How do you cover a patch of greasy side chains when charged ones crowd its edges? That is the problem posed by this largely helical site on a DUF2795 domain-containing protein from Pseudomonadota. Every verdict on binding here comes from a prediction, and the structures too are computed rather than measured.

Here is the target: MSQHPAHSQDQRHEDEPRMDEVAQALKGAEYPMGKEKLIALAQRNGANGEVLALLQKMRDHKYDSDAAVLREASRAE

And here is our starting minibinder, 94 residues long: SAEELERRYRELFPNPSPAEEELGRRMLDVFREAEARLAGSPEIRGISSEEFLALAIDELEEYKRRKEAGEDEERAARSAYYTFLMLYYFYVRN

Folding the sequences together gives this model.
């Protein structure tokens, strides 16, 4: 059983922390890079399960840039 | 600069819908934060404010292409904003 501490002062947007986590997961990518290699990179970067699930929703495609990957990830949300 | 992004936004959307107004407002907020960080640490990073402006314009143009292709306007605007926010974290925040 987990405890849920109260964070009455926390007004973080759930989307904002996730976007930071996605960006960090993709650091060090060397393009062109396919979906499987991007997911392996994300795993090596310590991505949590929510980030990995998002990346799994991407099209199986060879991506040419950080912007292309991030654009695809944002659509999978 | 943020003034330049606002001018380019107004050129792209002379009669913006509510979703496009929200997109522009949110992207300007992110861009102003990016400008402040890049100005305060000019030697840190490999992206200039001009390069980041180009990324912002690319996402606005991608939104327009998706809208012209018949995609839901609010979904396309939300995706454009999220993409730009991720680019901000990727290039400016680290």
């Amino acid at each position: 059983m987990s405890q849920h501490p109260a964070h009455s002062q926390d007004q973080r947007h759930e989307d904002e922390p996730r976007m930071d986590e996605v960006a960090q997961a993709l650091k060090g990518a060397e393009y062109p890079m396919g979906k499987e290699k991007l997911i392996a990179l994300a795993q090596r970067n310590g991505a949590n399960g929510e980030v990995l699930a998002l990346l799994q929703k991407m099209r199986d495609h060879k991506y040419d840039s950080d912007a292309a990957v991030l654009r695809e990830a944002s659509r999978a949300e | 600069s943020a003034e330049e992004l606002e001018r380019r936004y107004r050129e792209l959307f002379p009669n913006p819908s509510p979703a496009e107004e929200e997109l522009g407002r949110r992207m300007l907020d992110v861009f102003r934060e990016a400008e402040a960080r890049l100005a305060g640490s000019p030697e840190i990073r490999g992206i200039s404010s001009e390069e980041f402006l180009a990324l912002a314009i690319d996402e606005l143009e991608e939104y327009k292409r998706r809208k012209e292709a018949g995609e839901d306007e609010e979904r396309a605007a939300r995706s454009a904003y999220y993409t730009f926010l991720m680019l901000y974290y990727f290039y400016v925040r680290n």

The binder lays helix 4 across the patch, while helix 3 faces the target's Arg71 and Arg75. We compare each mutant with the best design so far, the baseline.

## Mutant 1: N94D

We begin at the binder's tail, where Asn94 grazes the target's Gln24 and Lys27. With aspartate there, predicted affinity decreases. The model cannot place this mutant reliably, and such faint contacts don't explain the loss.

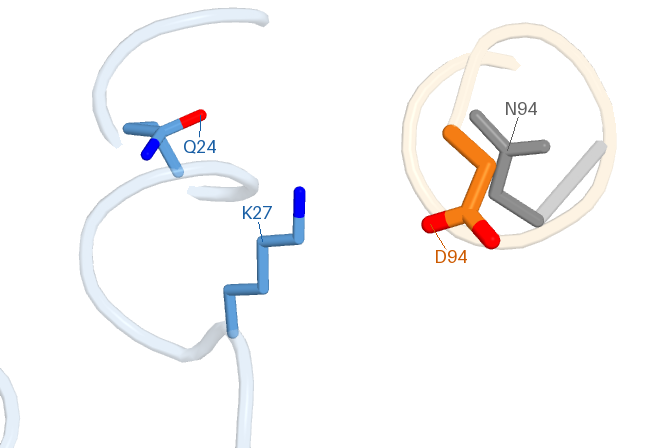
N94D beside Gln24 and Lys27, with the old side chain gray, the new one orange and target residues blue. Each close-up shows one of several predicted models, with close polar atoms joined by dashes; the text counts only contacts that most of the models share.

## Mutant 2: T83V

Thr83, on helix 4, rests against the target's Arg71 and hydrogen-bonds to its Ser74. Valine comes out behind in the prediction, with no dependable binding geometry. Since the two side chains are similar in shape, the missing hydroxyl is the likely cause.

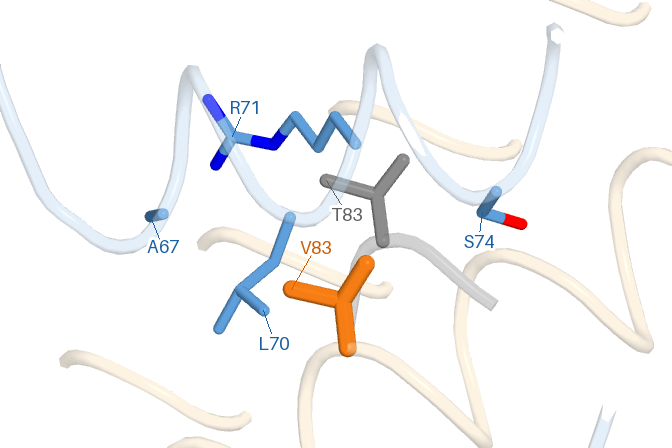
T83V among target residues Ala67, Leu70, Arg71 and Ser74.

## Mutant 3: E59I

Over on helix 3, Glu59 forms a salt bridge with the target's Arg71. The predicted effect of isoleucine is negative. Its placement is uncertain, but a hydrocarbon cannot pair with arginine's charge, which probably matters here.

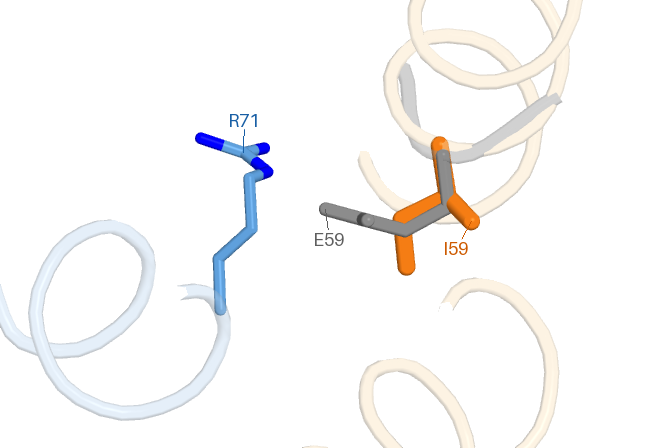
E59I laid onto the earlier pose, near target Arg71.

## Mutant 4: F90P

The binder's Phe90 nestles among the target's Ala23, Leu26, Lys27, Asp66 and Leu70, with a backbone hydrogen bond to Lys27. The proline mutant is expected to be a weaker binder, and no clear docking emerges. Proline plausibly both sacrifices packing and distorts helix 4.

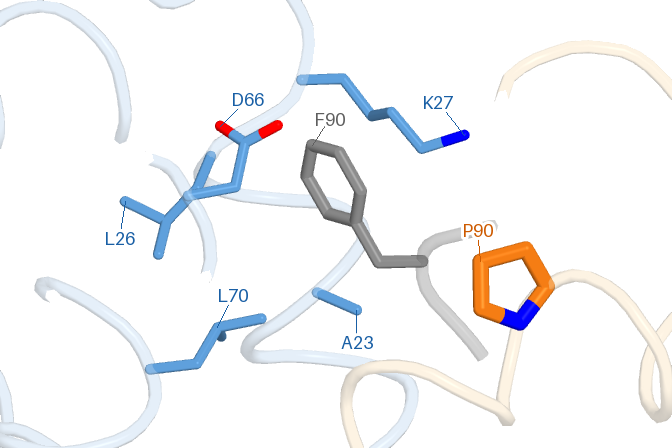
F90P overlaid on the earlier pose, with target Ala23, Leu26, Lys27, Asp66 and Leu70.

## Mutant 5: Y89E, Y91M

Now two helix 4 tyrosines change. Tyr89 hydrogen-bonds to the target's Glu16 and touches its Met19 and Asp20, while Tyr91 hydrogen-bonds to its Asp66. Predicted affinity decreases, and the new contacts are unresolved. Either a carboxylate near acidic residues or the lost hydrogen bonds could be responsible.

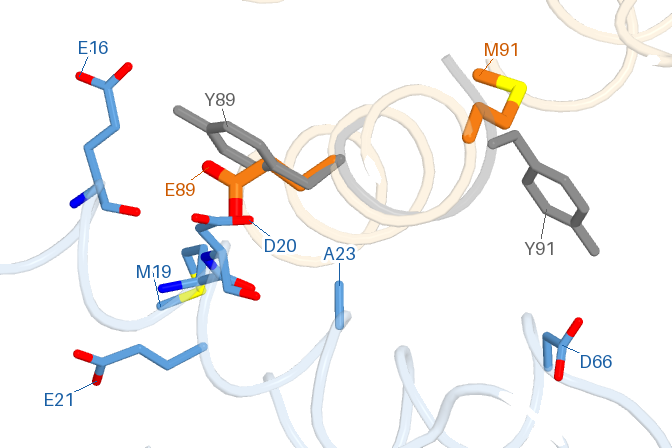
Y89E and Y91M on the earlier pose, near target Glu16, Met19, Asp20 and Asp66.

## Mutant 6: Y82R, L85V, Y89F

Tyr82, Leu85 and Tyr89, along helix 4, all touch the target's Met19, and the tyrosines hydrogen-bond to its Asp15 and Glu16, respectively. This mutant comes out ahead in the prediction and becomes the baseline.

The binder shifts. Arg82 forms a salt bridge with target Glu77, Arg82 and Val85 both meet Met19, and Phe89 lies against target Asp20. The binder's Met86 leaves target Ser74. The new charge pair may help, but we cannot separate the three substitutions.

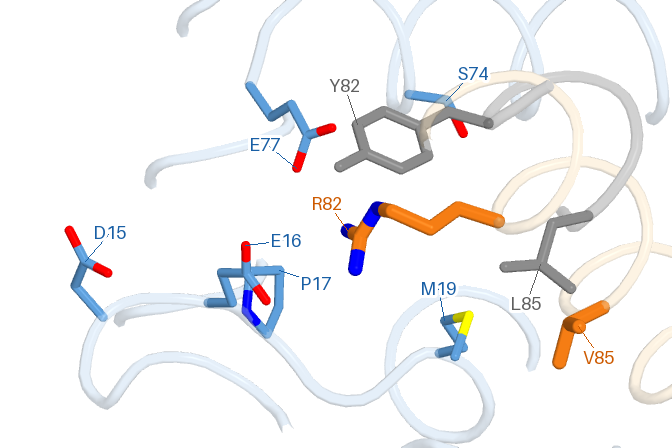
Y82R and L85V, with target residues including Asp15, Met19 and Glu77.

## Mutant 7: E33L

Glu33, on helix 2, only brushes the target's Pro5. Leucine leaves predicted affinity about the same and is not kept. It reaches target His4, but this peripheral contact and small packing changes elsewhere apparently add up to little.

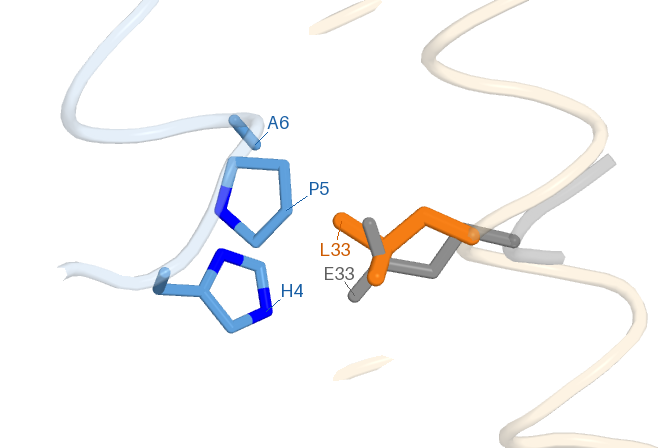
E33L beside target His4, Pro5 and Ala6.

## Mutant 8: S79D, T83Q

Back on helix 4, Ser79 lightly touches the target's Ser74 and Arg75, and Thr83 hydrogen-bonds to Ser74 while resting on target Leu70 and Arg71. The predicted effect is strongly negative, with no trustworthy arrangement of the complex. Glutamine may be too long for threonine's niche, though either substitution could be at fault.

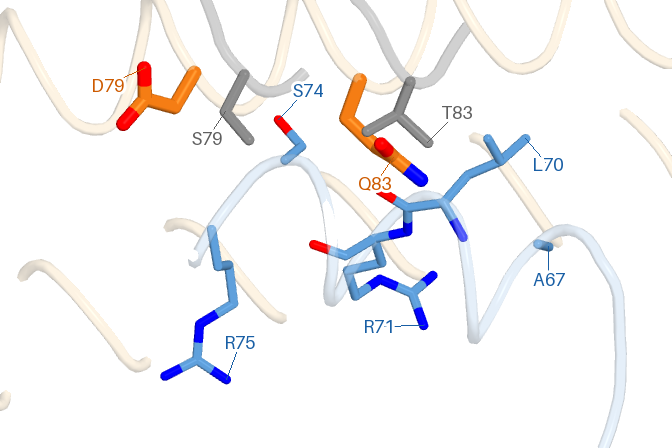
S79D and T83Q facing target Leu70, Arg71, Ser74 and Arg75.

## Mutant 9: Y81Q, M86A, F90Y

The binder's Tyr81 has no lasting contact, its Met86 covers target Met19, Val22 and Leu70, and its Phe90 sits by target Ala23 and Leu26. This combination is expected to bind more weakly. Its geometry is uncertain; alanine might leave a hollow, or the added hydroxyl might fit poorly.

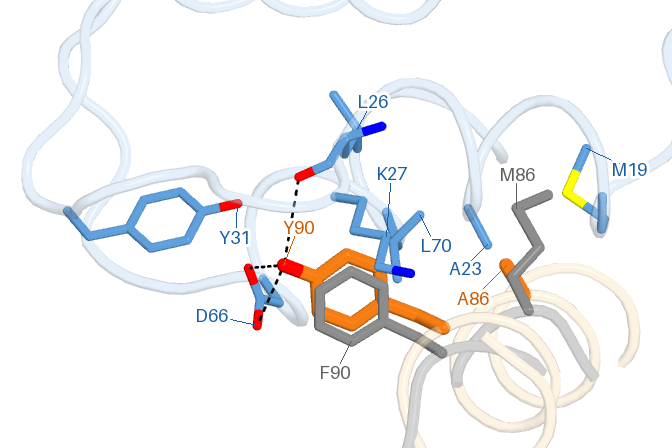
M86A and F90Y near target Met19, Ala23, Leu26 and Leu70.

## Mutant 10: E62Q

In this baseline, Glu62 of helix 3 leans on the target's Arg71. Glutamine comes out roughly level in the prediction, so glutamate stays. The amide keeps that contact, suggesting that the charge is dispensable in this setting.

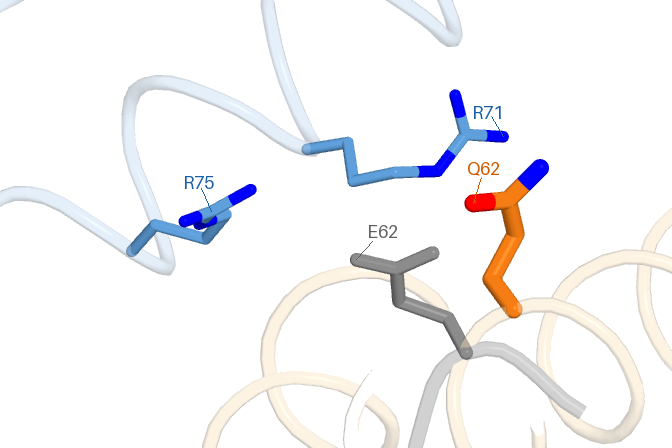
E62Q next to target Arg71 and Arg75.

## Mutant 11: E33N, Y91K

The binder's Glu33 skims target Pro5, and its Tyr91 hydrogen-bonds to target Asp66. Replacing both decreases predicted affinity and leaves the docking in doubt. Both mutants lacking Tyr91 have now fallen behind, which hints at its value, though neither isolates it.

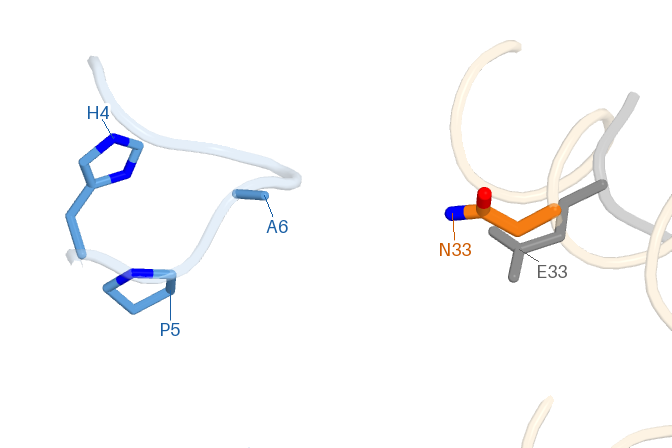
E33N with target His4, Pro5 and Ala6.

## Mutant 12: E59F

We return to the binder's Glu59 and its salt bridge to target Arg71. With phenylalanine, predicted affinity decreases sharply, and the model finds no convincing fit. As with isoleucine, losing the charge pair probably hurts, and the ring's bulk may add to the cost.

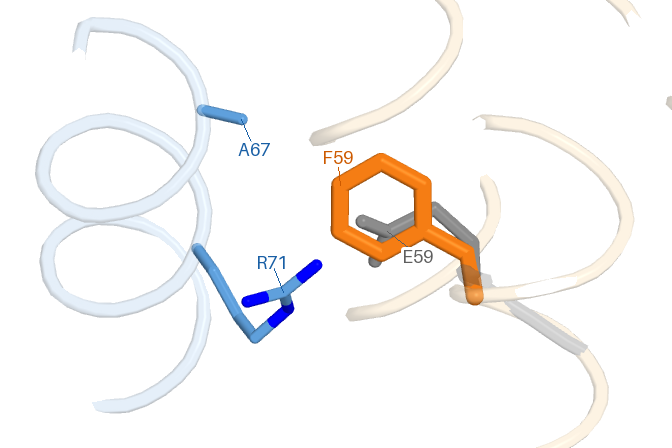
E59F superimposed on the earlier pose, by target Ala67 and Arg71.

## Mutant 13: E62G, R66V, Y88L

The binder's Glu62, Arg66 and Tyr88 touch the target's Arg71, Arg75 and Ala6, respectively. This mutant comes out far behind in the prediction and cannot be positioned with confidence. Glycine may loosen helix 3, and the other smaller side chains may give up packing.

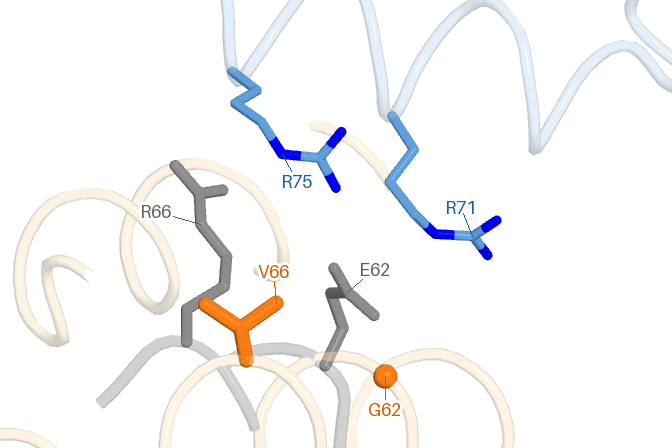
E62G and R66V opposite target Arg71 and Arg75.

## Mutant 14: D29S, R66D, F90A

Asp29, on helix 2, has no persistent partner on the target. The binder's Arg66 sits near the like-charged target Arg75, and its Phe90 contacts target Ala23, Leu26, Lys27 and Asp66. The predicted effect is negative.

The binder's new Asp66 does form a salt bridge with Arg75, but Ala90 scarcely reaches Ala23, and Ser29 stays uninvolved. Lost packing at 90 plausibly outweighs the better charge match.

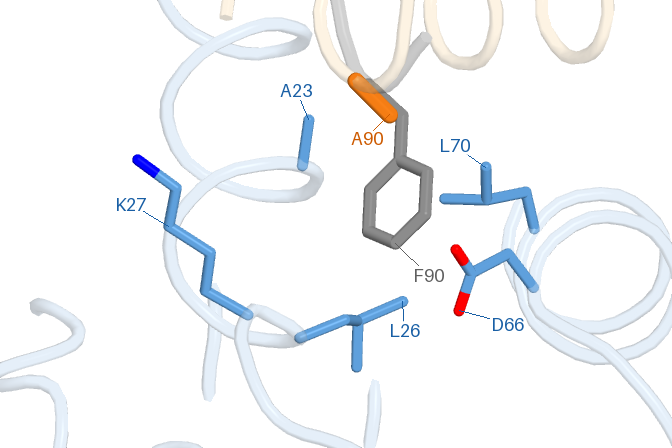
F90A amid target Ala23, Leu26, Lys27, Asp66 and Leu70.

## Mutant 15: E33L, S79D

Here two familiar substitutions meet. The binder's Glu33 grazes target Pro5, and its Ser79 grazes target Ser74 and Arg75. Predicted affinity increases greatly, and both substitutions join the baseline.

Leu33 now rests on Pro5, Asp79 on Ser74, and the binder's Tyr91 adds packing against target Asp66. Because E33L alone changed little, Asp79 seems important, by itself or together with Leu33, perhaps because an acid suits the nearby arginines. That also casts suspicion on T83Q in mutant 8.

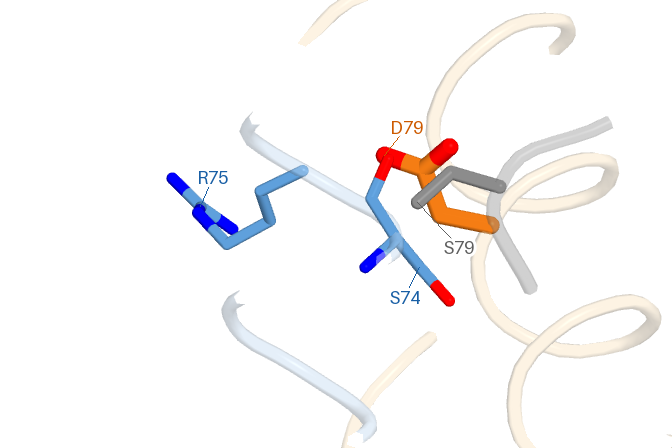
S79D beside target Ser74 and Arg75.

## Mutant 16: D79L

Next, that Asp79, lying against target Ser74, becomes leucine. The result is expected to be a weaker binder. Leucine touches both Ser74 and target Arg75, but the binder shifts, bringing its own Arg75 near the target's and costing its Glu59 some packing on target Arg71. The added contact seemingly cannot replace a negative charge here.

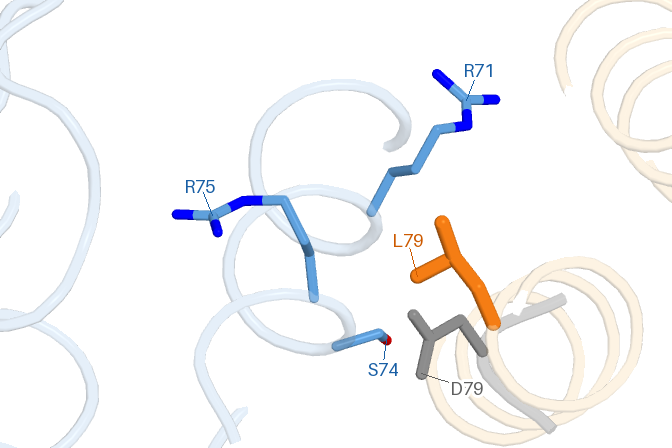
D79L with target Arg71, Ser74 and Arg75.

## Mutant 17: F90L

The binder's Phe90 still lies against target Ala23, Leu26, Lys27 and Asp66. The predicted effect of leucine is strongly positive, and we carry it forward.

Leu90 keeps all those partners except Leu26. Elsewhere, the binder's Glu62 gains a salt bridge to target Arg71, while its Glu71 loses one to target Arg75. Leucine may seat more comfortably than the ring while still filling space that alanine or proline would leave empty.

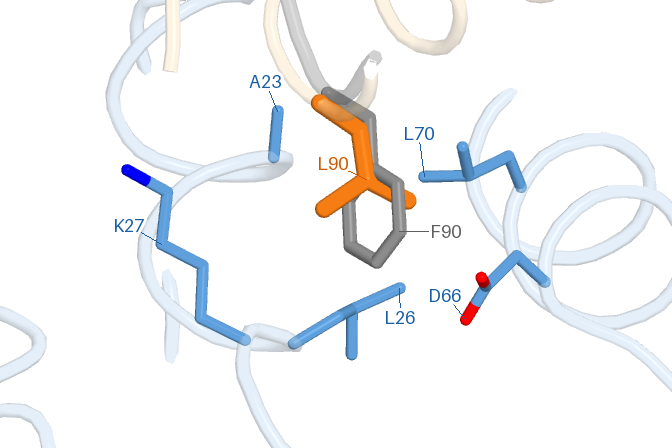
F90L among target Ala23, Leu26, Lys27, Asp66 and Leu70.

## Mutant 18: V85E

Val85, on helix 4, presses against the target's Met19. Glutamate comes out far behind in the prediction. It still touches Met19, so the likely penalty is for holding a charge against a nonpolar side chain, partly away from water.

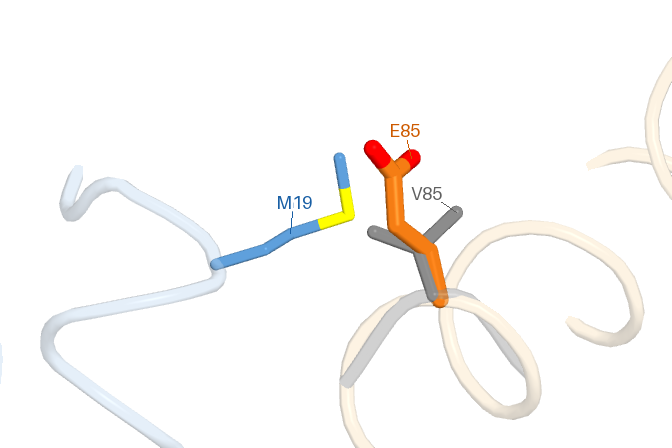
V85E against target Met19.

## Mutant 19: T83V, L90F

The binder's Thr83 hydrogen-bonds to target Ser74, and its Leu90 contacts target Ala23, Lys27 and Asp66. Changing both gives what is expected to be a much weaker binder.

Val83 still packs against target Leu70 and Arg71 but loses the bonding to Ser74. Phe90 regains target Leu26, while the binder's Tyr91 loses packing on Asp66. Earlier single substitutions favor both threonine and leucine, so each change probably contributes.

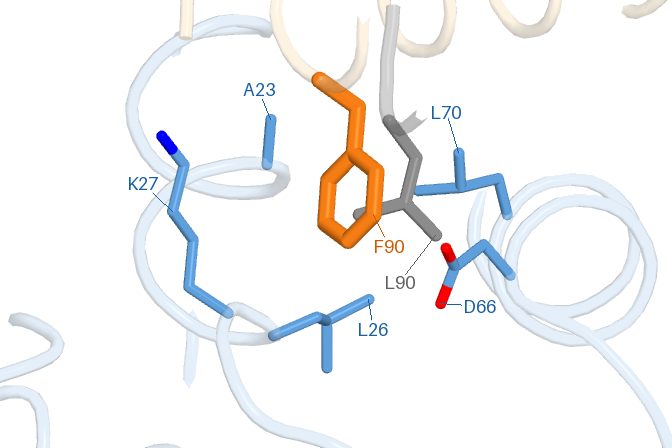
L90F surrounded by target Ala23, Leu26, Lys27, Asp66 and Leu70.

## What this target asks for

The best design overall is mutant 17, far ahead of the start in predicted affinity. It carries E33L, S79D, Y82R, L85V, Y89F and F90L.

Its sequence is: SAEELERRYRELFPNPSPAEEELGRRMLDVFRLAEARLAGSPEIRGISSEEFLALAIDELEEYKRRKEAGEDEERAARDAYRTFVMLYFLYVRN

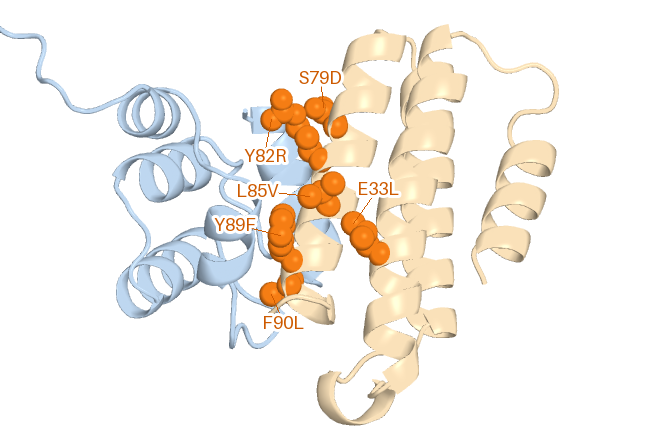
The final complex, with the target pale blue, the binder pale orange and side chains that differ from the start as orange spheres.

The predictions favor a nonpolar face on helix 4, where Val85, Met86, Leu87 and Phe89 together cover the target's Met19, Val22, Ala67 and Leu70. At binder position 90, they prefer leucine to phenylalanine.

Around that face, they favor matched polar partners: the binder's Glu59 for target Arg71, and its Thr83 and Asp79 beside target Ser74. The binder's Tyr91 pairs with target Asp66 and its Arg82 with target Glu77, though support for these comes only from combined substitutions. Position 62 tolerates glutamine.

What they discourage in the binder is a hydrophobic residue in place of the acid at 59 or 79, an acid at 85 or 94, loss of the hydroxyl at 83, and proline, or probably anything as small as alanine, at 90.